User: A tryptophan on one of the target's helices lies among the residues this minibinder touches. The target is a restriction endonuclease from a Bacillota bacterium, possibly just one domain of it.

Target sequence: MAYPPYYIIKNRLPQPDLNDILKAISLQQEYIEHIRDTKNEKSRKIELVLKPGLEKLGFSHSVTNRSYPLFQQGCLFEVDYFNPPKGIAIEIERSNLYTKVWLALIKMLEAEKIRHGLIMVPTQRTFRNKLENSYEITYKRLRDSTRNLLCHLDSLIVIGY

Starting binder, 78 residues: MSRRVAEKLLDLMIEEVKEDLDDIESMEEAKKELKEAFEELEKSHGDPELKEAFREALRKALRLIEEAIREKRRRERR

How do the two fit together?

Model: The binder's first helix lies against that tryptophan, target W102, and nearby L149. Its second helix runs from the target's N96 and L97 past L103 to the loop carrying L76 and F77. All structures and binding effects here are computed, not measured.

User: Taking the starting binder as the baseline, does M13->V weaken the interaction?

Model: Yes, it is predicted to, and the candidate has no reliable pose. Binder M13, in the first helix, rests against target T99 and W102. Valine is shorter and branches near the backbone, so it probably cannot fill the same space.

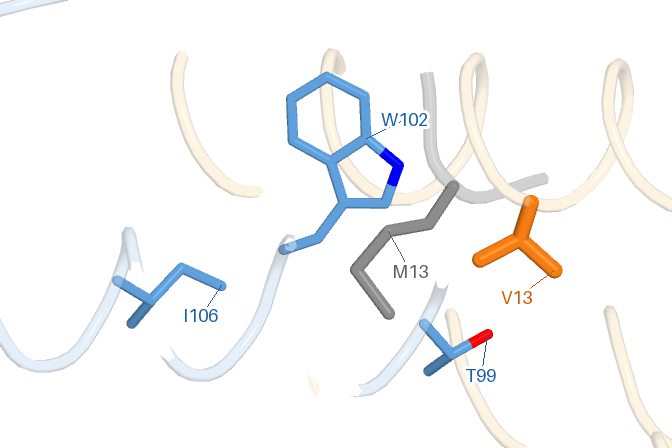
M13->V overlaid on the baseline pose near target T99, W102 and I106, with the old side chain gray, the new one orange and target residues blue. Here and below, any dashes link polar atoms that lie close in one sampled model; the text counts only contacts that most of the models share.

User: Does binding get worse or better with L9->M + E33->W + E36->L?

Model: Worse, the predictions say, with no dependable placement. In the baseline, binder L9 touches target W102 and L149, E33 hydrogen-bonds to target S95 and the backbone of N96 and L97, and E36 pairs with target K100. Replacing both glutamates with hydrophobic residues would forfeit those polar links, but no single mutation can be blamed.

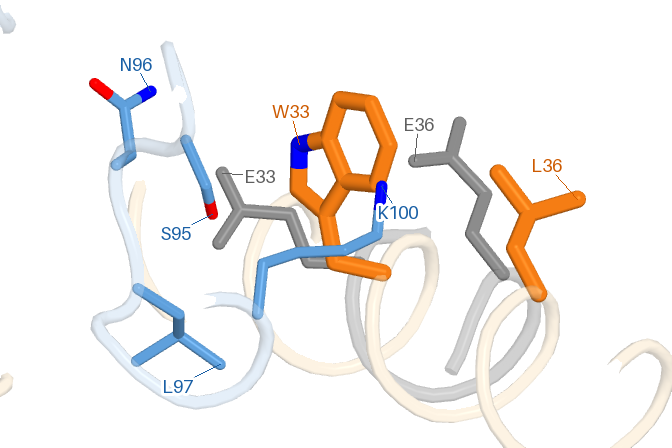
E33->W and E36->L overlaid on the baseline pose near target S95, N96, L97 and K100.

User: Does D20->E improve affinity?

Model: No, predicted affinity is steady, so D20 stays. Either acid at this first-helix position forms a salt bridge with target R141, which suggests the charge matters more than the length.

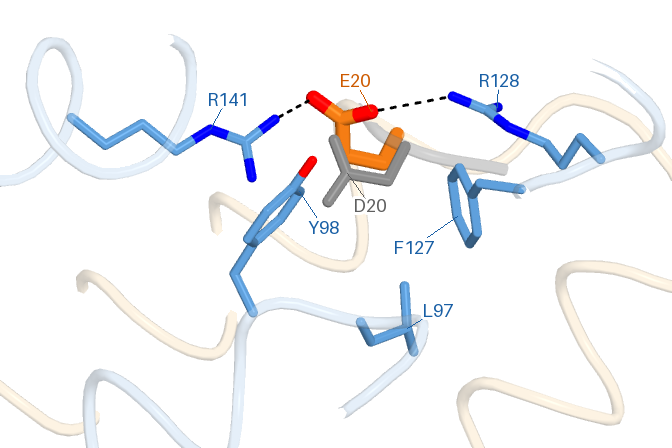
D20->E with target L97, Y98, F127, R128 and R141.

User: Does M13->R leave affinity intact?

Model: No, computed affinity drops, and the pose is uncertain. Arginine has the length that valine lacks, but it would bring a charge into methionine's snug place against target T99 and W102, probably at a cost in lost hydration.

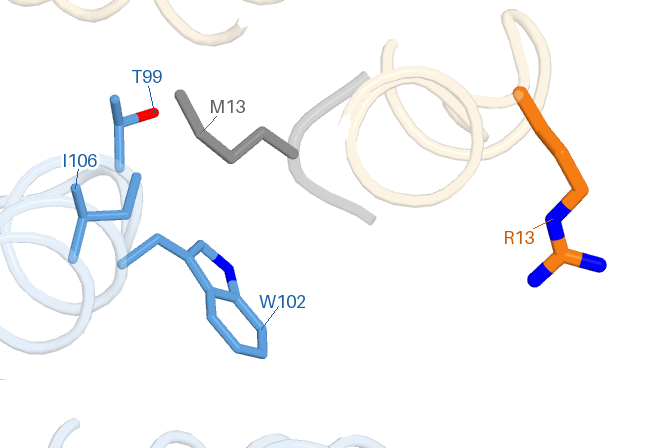
M13->R overlaid on the baseline pose near target T99, W102 and I106.

User: Does K43->W weaken the interaction?

Model: No, the modelled interaction is essentially unaffected, and K43 stays. This second-helix lysine touches target L76 and F77 and shares a backbone hydrogen bond with L76. Tryptophan keeps only the L76 packing. Binder L41 now reaches F77 and binder S26 hydrogen-bonds to target R128, perhaps compensating.

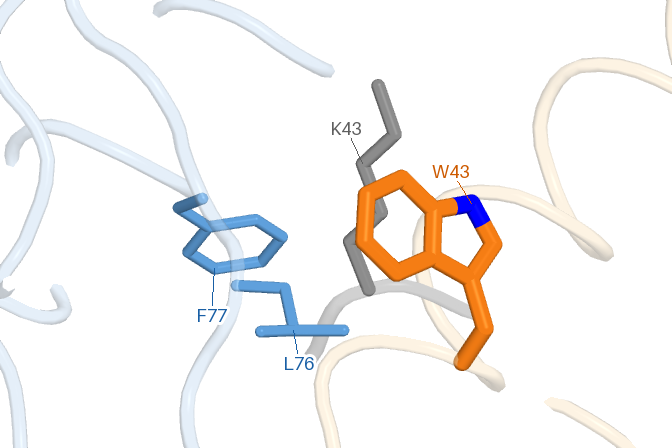
K43->W with target L76 and F77.

User: Is binding worse or better with V5->L?

Model: Most likely worse, as the model finds no convincing pose. Binder V5, early in the first helix, sits against target L149 and C151. Leucine is also hydrophobic, so its extra bulk may be the problem.

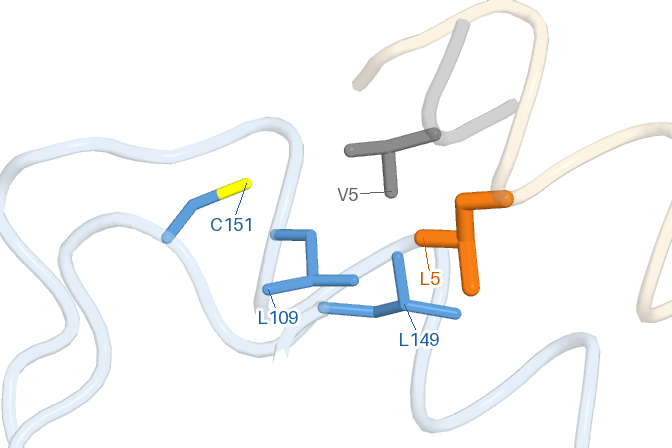
V5->L beside target L109, L149 and C151.

User: Does E16->H improve affinity?

Model: Yes, predicted affinity improves, and this becomes the baseline. Binder E16, in the first helix, touches target Y98, hydrogen-bonds to W102 and forms a salt bridge with R141. Histidine gives up those links but still lies against W102 and R141. A largely neutral ring may suit their flat side chains, though the contacts alone don't explain the gain.

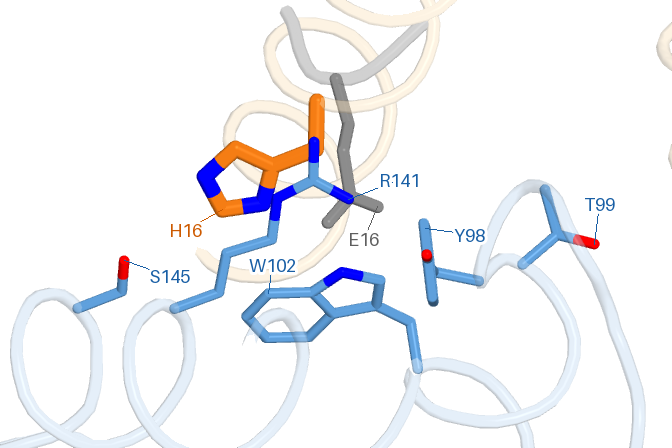
E16->H with target Y98, T99, W102, R141 and S145.

User: Does S44->N leave affinity intact?

Model: Computed affinity actually increases, so N44 joins the baseline. Serine, at the end of the second helix, touches only target F77. Asparagine also contacts L76, and its backbone hydrogen-bonds to that residue's backbone. Binder L9, M13 and V17 gain contacts with target I106, L103 and L97 respectively, while the salt bridges to target R128 and K107 and binder V5's contact with L149 disappear. The benefit may come from the whole binder settling differently.

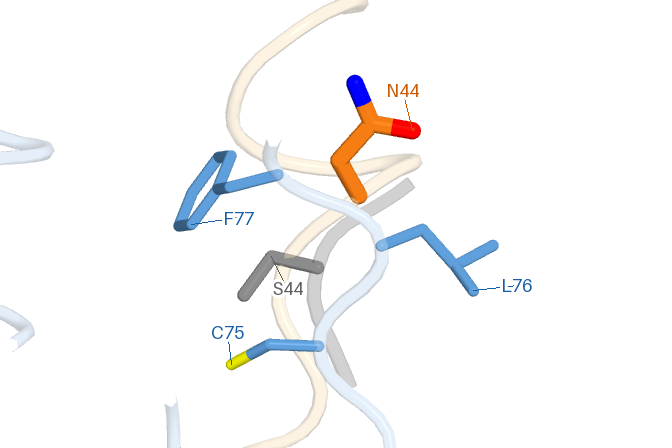
S44->N with target C75, L76 and F77.

User: Does L34->G weaken the interaction?

Model: Yes, sharply, in the prediction. Leucine and glycine at this second-helix position both only graze target T99, yet binder L9 loses target I106, V17 loses L97, and E33 loses a hydrogen bond to T99. Glycine favors helices poorly, so leucine probably supports the fold that positions those residues.

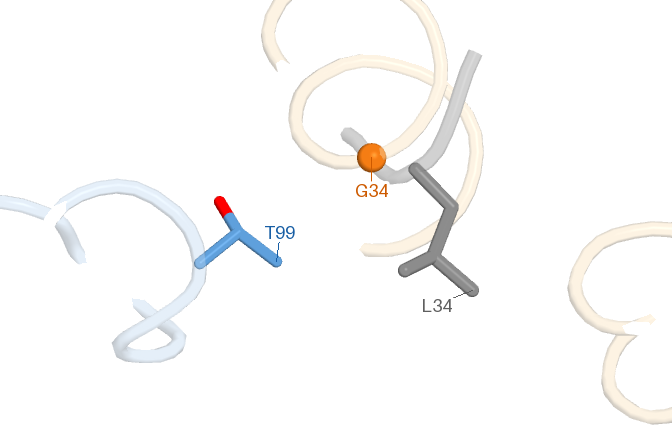
L34->G beside target T99.

User: Is binding worse or better with K8->V + E15->Q + L50->K?

Model: Better, according to the model, and all three carry forward. Binder position 8 touches target L149 either way, and position 15 has no lasting target contact. In the third helix, L50 hardly reaches target E110, whereas lysine forms a salt bridge with it. Binder M1 also gains a backbone hydrogen bond to target L109, while binder E19 loses a salt bridge to R141. The new charge pair plausibly helps, but its effect is not isolated.

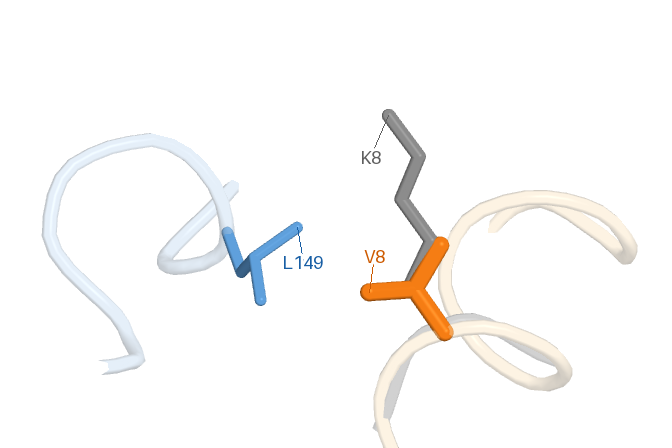
K8->V beside target L149.

User: Does L21->I improve affinity?

Model: Yes, it is expected to, and I21 enters the baseline. In the loop after the binder's first helix, leucine makes no consistent contact with the target. Isoleucine settles against target L97, so its different branching appears to extend the hydrophobic contact there.

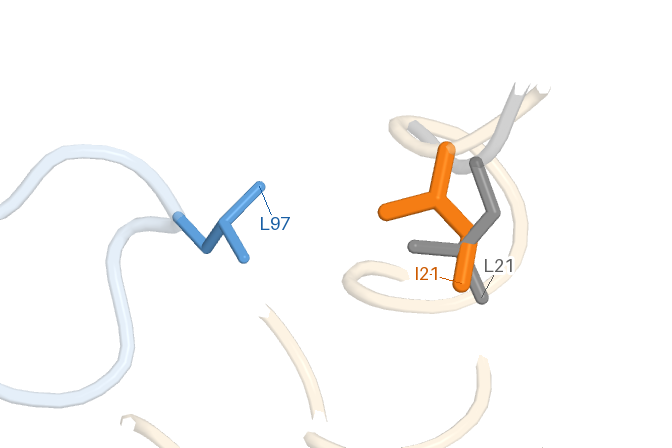
L21->I beside target L97.

User: Does S26->E leave affinity intact?

Model: No, predicted affinity falls steeply. Binder S26, near the start of the second helix, just brushes target L97. Glutamate reaches target F127 and R128 but comes close to the like-charged E132. Binder E33 gains a contact with target N96, while V17 and I21 both lose L97. Repulsion may be shifting this end of the binder.

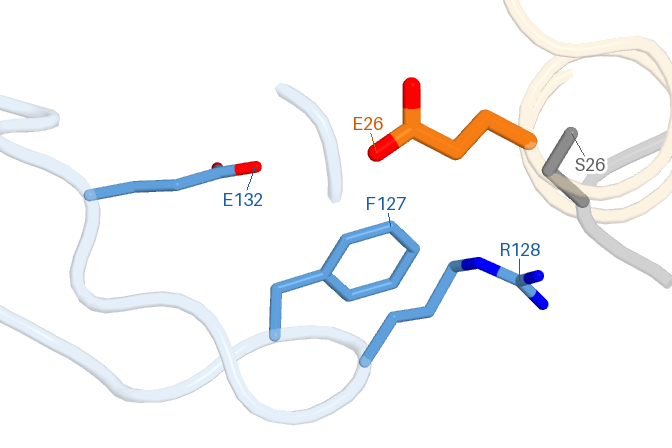
S26->E with target F127, R128 and E132.

User: Does G46->N weaken the interaction?

Model: Yes, the computed loss is large. Binder G46, in the loop after the second helix, skims target Q72 through C75. Asparagine contacts Q72 and G74 and hydrogen-bonds to the Q73 backbone, but binder H16 loses the hydrogen bond it makes to target R141 in the current baseline. The turn may need glycine's small size or flexibility, and added contacts evidently do not guarantee a gain.

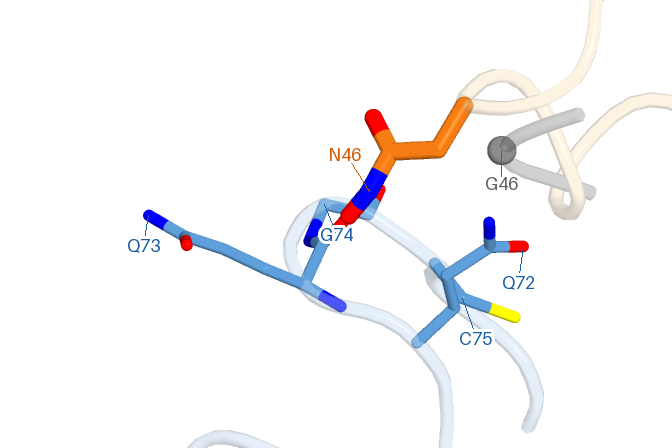
G46->N with target Q72, Q73, G74 and C75.

User: Is binding worse or better with L9->I + H16->L + K50->R?

Model: Most likely neither, by the predictions, so the baseline stands. Isoleucine at binder position 9 keeps target W102 and I106 and trades L149 for L105. Leucine at 16 still touches target W102 and R141 but lacks histidine's hydrogen bonds to R141 and S145. Arginine at 50 preserves the salt bridge to target E110. New contacts elsewhere, including a hydrogen bond from binder N44 to E110, could mask individual losses.

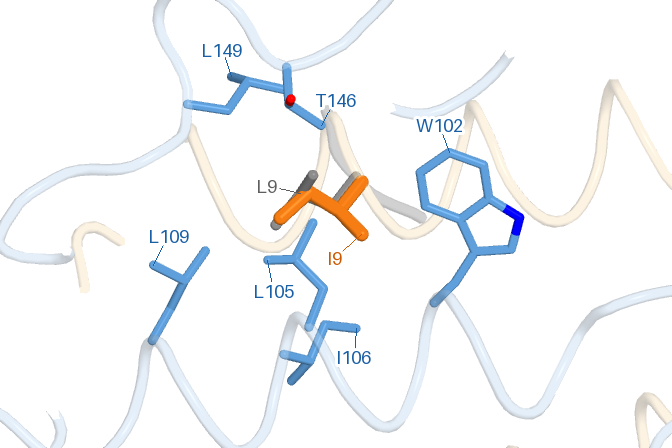
L9->I with target W102, L105, I106, L109, T146 and L149.

User: Does M13->I improve affinity?

Model: No, modelled affinity drops severely, and no trustworthy pose emerges. Isoleucine is hydrophobic but branches early, like valine. Together with the arginine result, this suggests the space against target T99 and W102 suits a long, flexible, uncharged side chain.

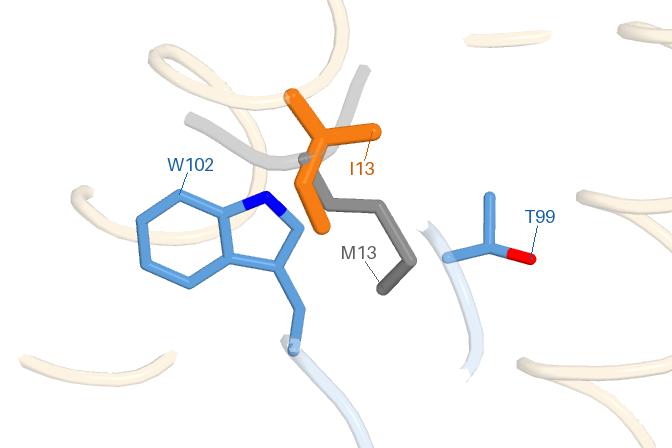
M13->I beside target T99 and W102.

User: Does L12->F leave affinity intact?

Model: No, it is predicted to drop. Phenylalanine keeps this first-helix leucine's contacts with target W102 and S145 and adds L149, and binder D20 gains a hydrogen bond to target R128. However, binder L9 loses target I106, I21 loses L97, and H16 loses its hydrogen bond to R141. The larger ring may nudge the helix out of place.

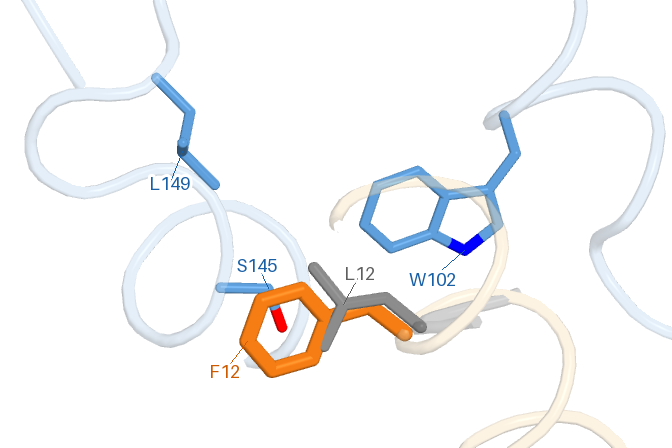
L12->F with target W102, S145 and L149.

User: Does V8->R + S26->E + A37->G weaken the interaction?

Model: Yes, greatly, in the model. Binder R8 still touches target L149, but G37 gives up most of alanine's contact with target L103. Binder E26 meets target Y98 and F127, hydrogen-bonding to Y98, and again lies near E132. Binder V17 and I21 again lose target L97. S26->E is predicted to be very costly alone, so it could account for this, leaving the other mutations' effects unclear.

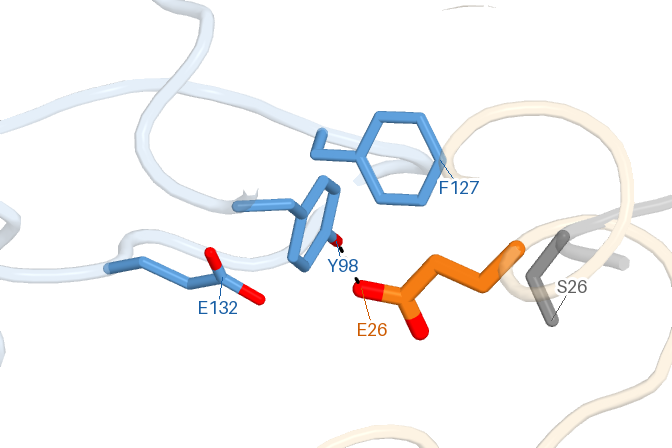
S26->E with target Y98, F127 and E132.

User: Is binding worse or better with E25->M?

Model: Worse, going by the computation. Binder E25, at the start of the second helix, lies against target R128. Methionine contacts target L97 instead, as does binder I24, while V17 and I21 lose it. Binder H16 switches its hydrogen bond from target R141 to W102, and binder D23 pairs with target K130. The new hydrophobic residue seems to displace a better arrangement around L97.

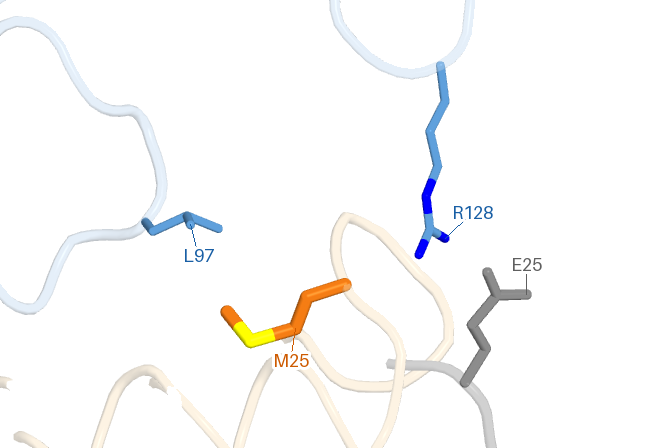
E25->M near target L97 and R128, with the baseline binder overlaid on the new pose.

User: Does H16->E + I21->L + N44->S improve affinity?

Model: No, predicted affinity falls a long way, and the pose becomes unreliable. These mutations restore the starting residues, removing histidine from target W102 and R141, isoleucine from L97, and asparagine from L76 and F77. The result agrees with their separate earlier gains, without showing which loss matters most.

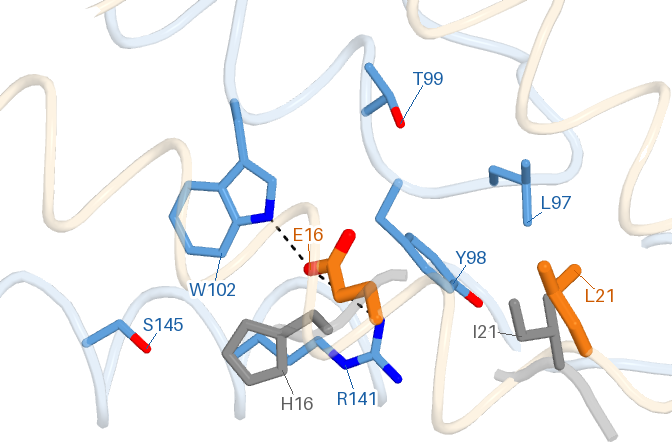
H16->E and I21->L with target L97, Y98, T99, W102, R141 and S145.

User: Which design comes out best overall?

Model: The one carrying K8->V + E15->Q + E16->H + L21->I + S44->N + L50->K. It is predicted to bind far better than the starting binder, with a confidently modelled interface.

Final sequence: MSRRVAEVLLDLMIQHVKEDIDDIESMEEAKKELKEAFEELEKNHGDPEKKEAFREALRKALRLIEEAIREKRRRERR

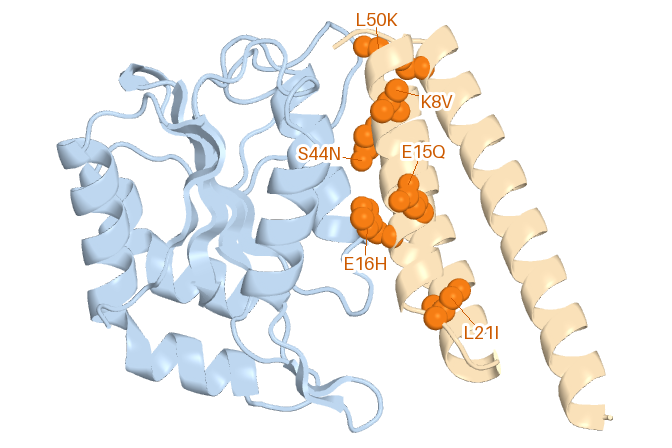
The final complex, with the target pale blue, the binder pale orange and side chains that differ from the start as orange spheres.

User: What does this target want from a binder?

Model: The predictions favor closely fitted side chains along the first helix: compact V5 against target L149 and C151, and aliphatic L9 and L12 with flexible M13 around target W102. They favor histidine at binder position 16, beside target W102 and R141, and either acid at 20 to pair with R141.

Target L97 is best served by binder V17 and I21, with E33 hydrogen-bonding to its backbone. Farther along, binder A37 and L41 cover target L103, and N44 meets the L76 and F77 loop. A positive residue at binder position 50 complements target E110, though that mutation is only tested alongside others.

The predictions disfavor extra bulk at binder positions 5 and 12, early branching or a positive charge at 13, methionine at 25, glutamate at 26 near target E132, glycine at 34, and asparagine in place of G46. A new contact tends to be a poor trade when it disturbs the existing ones at target L97 or R141.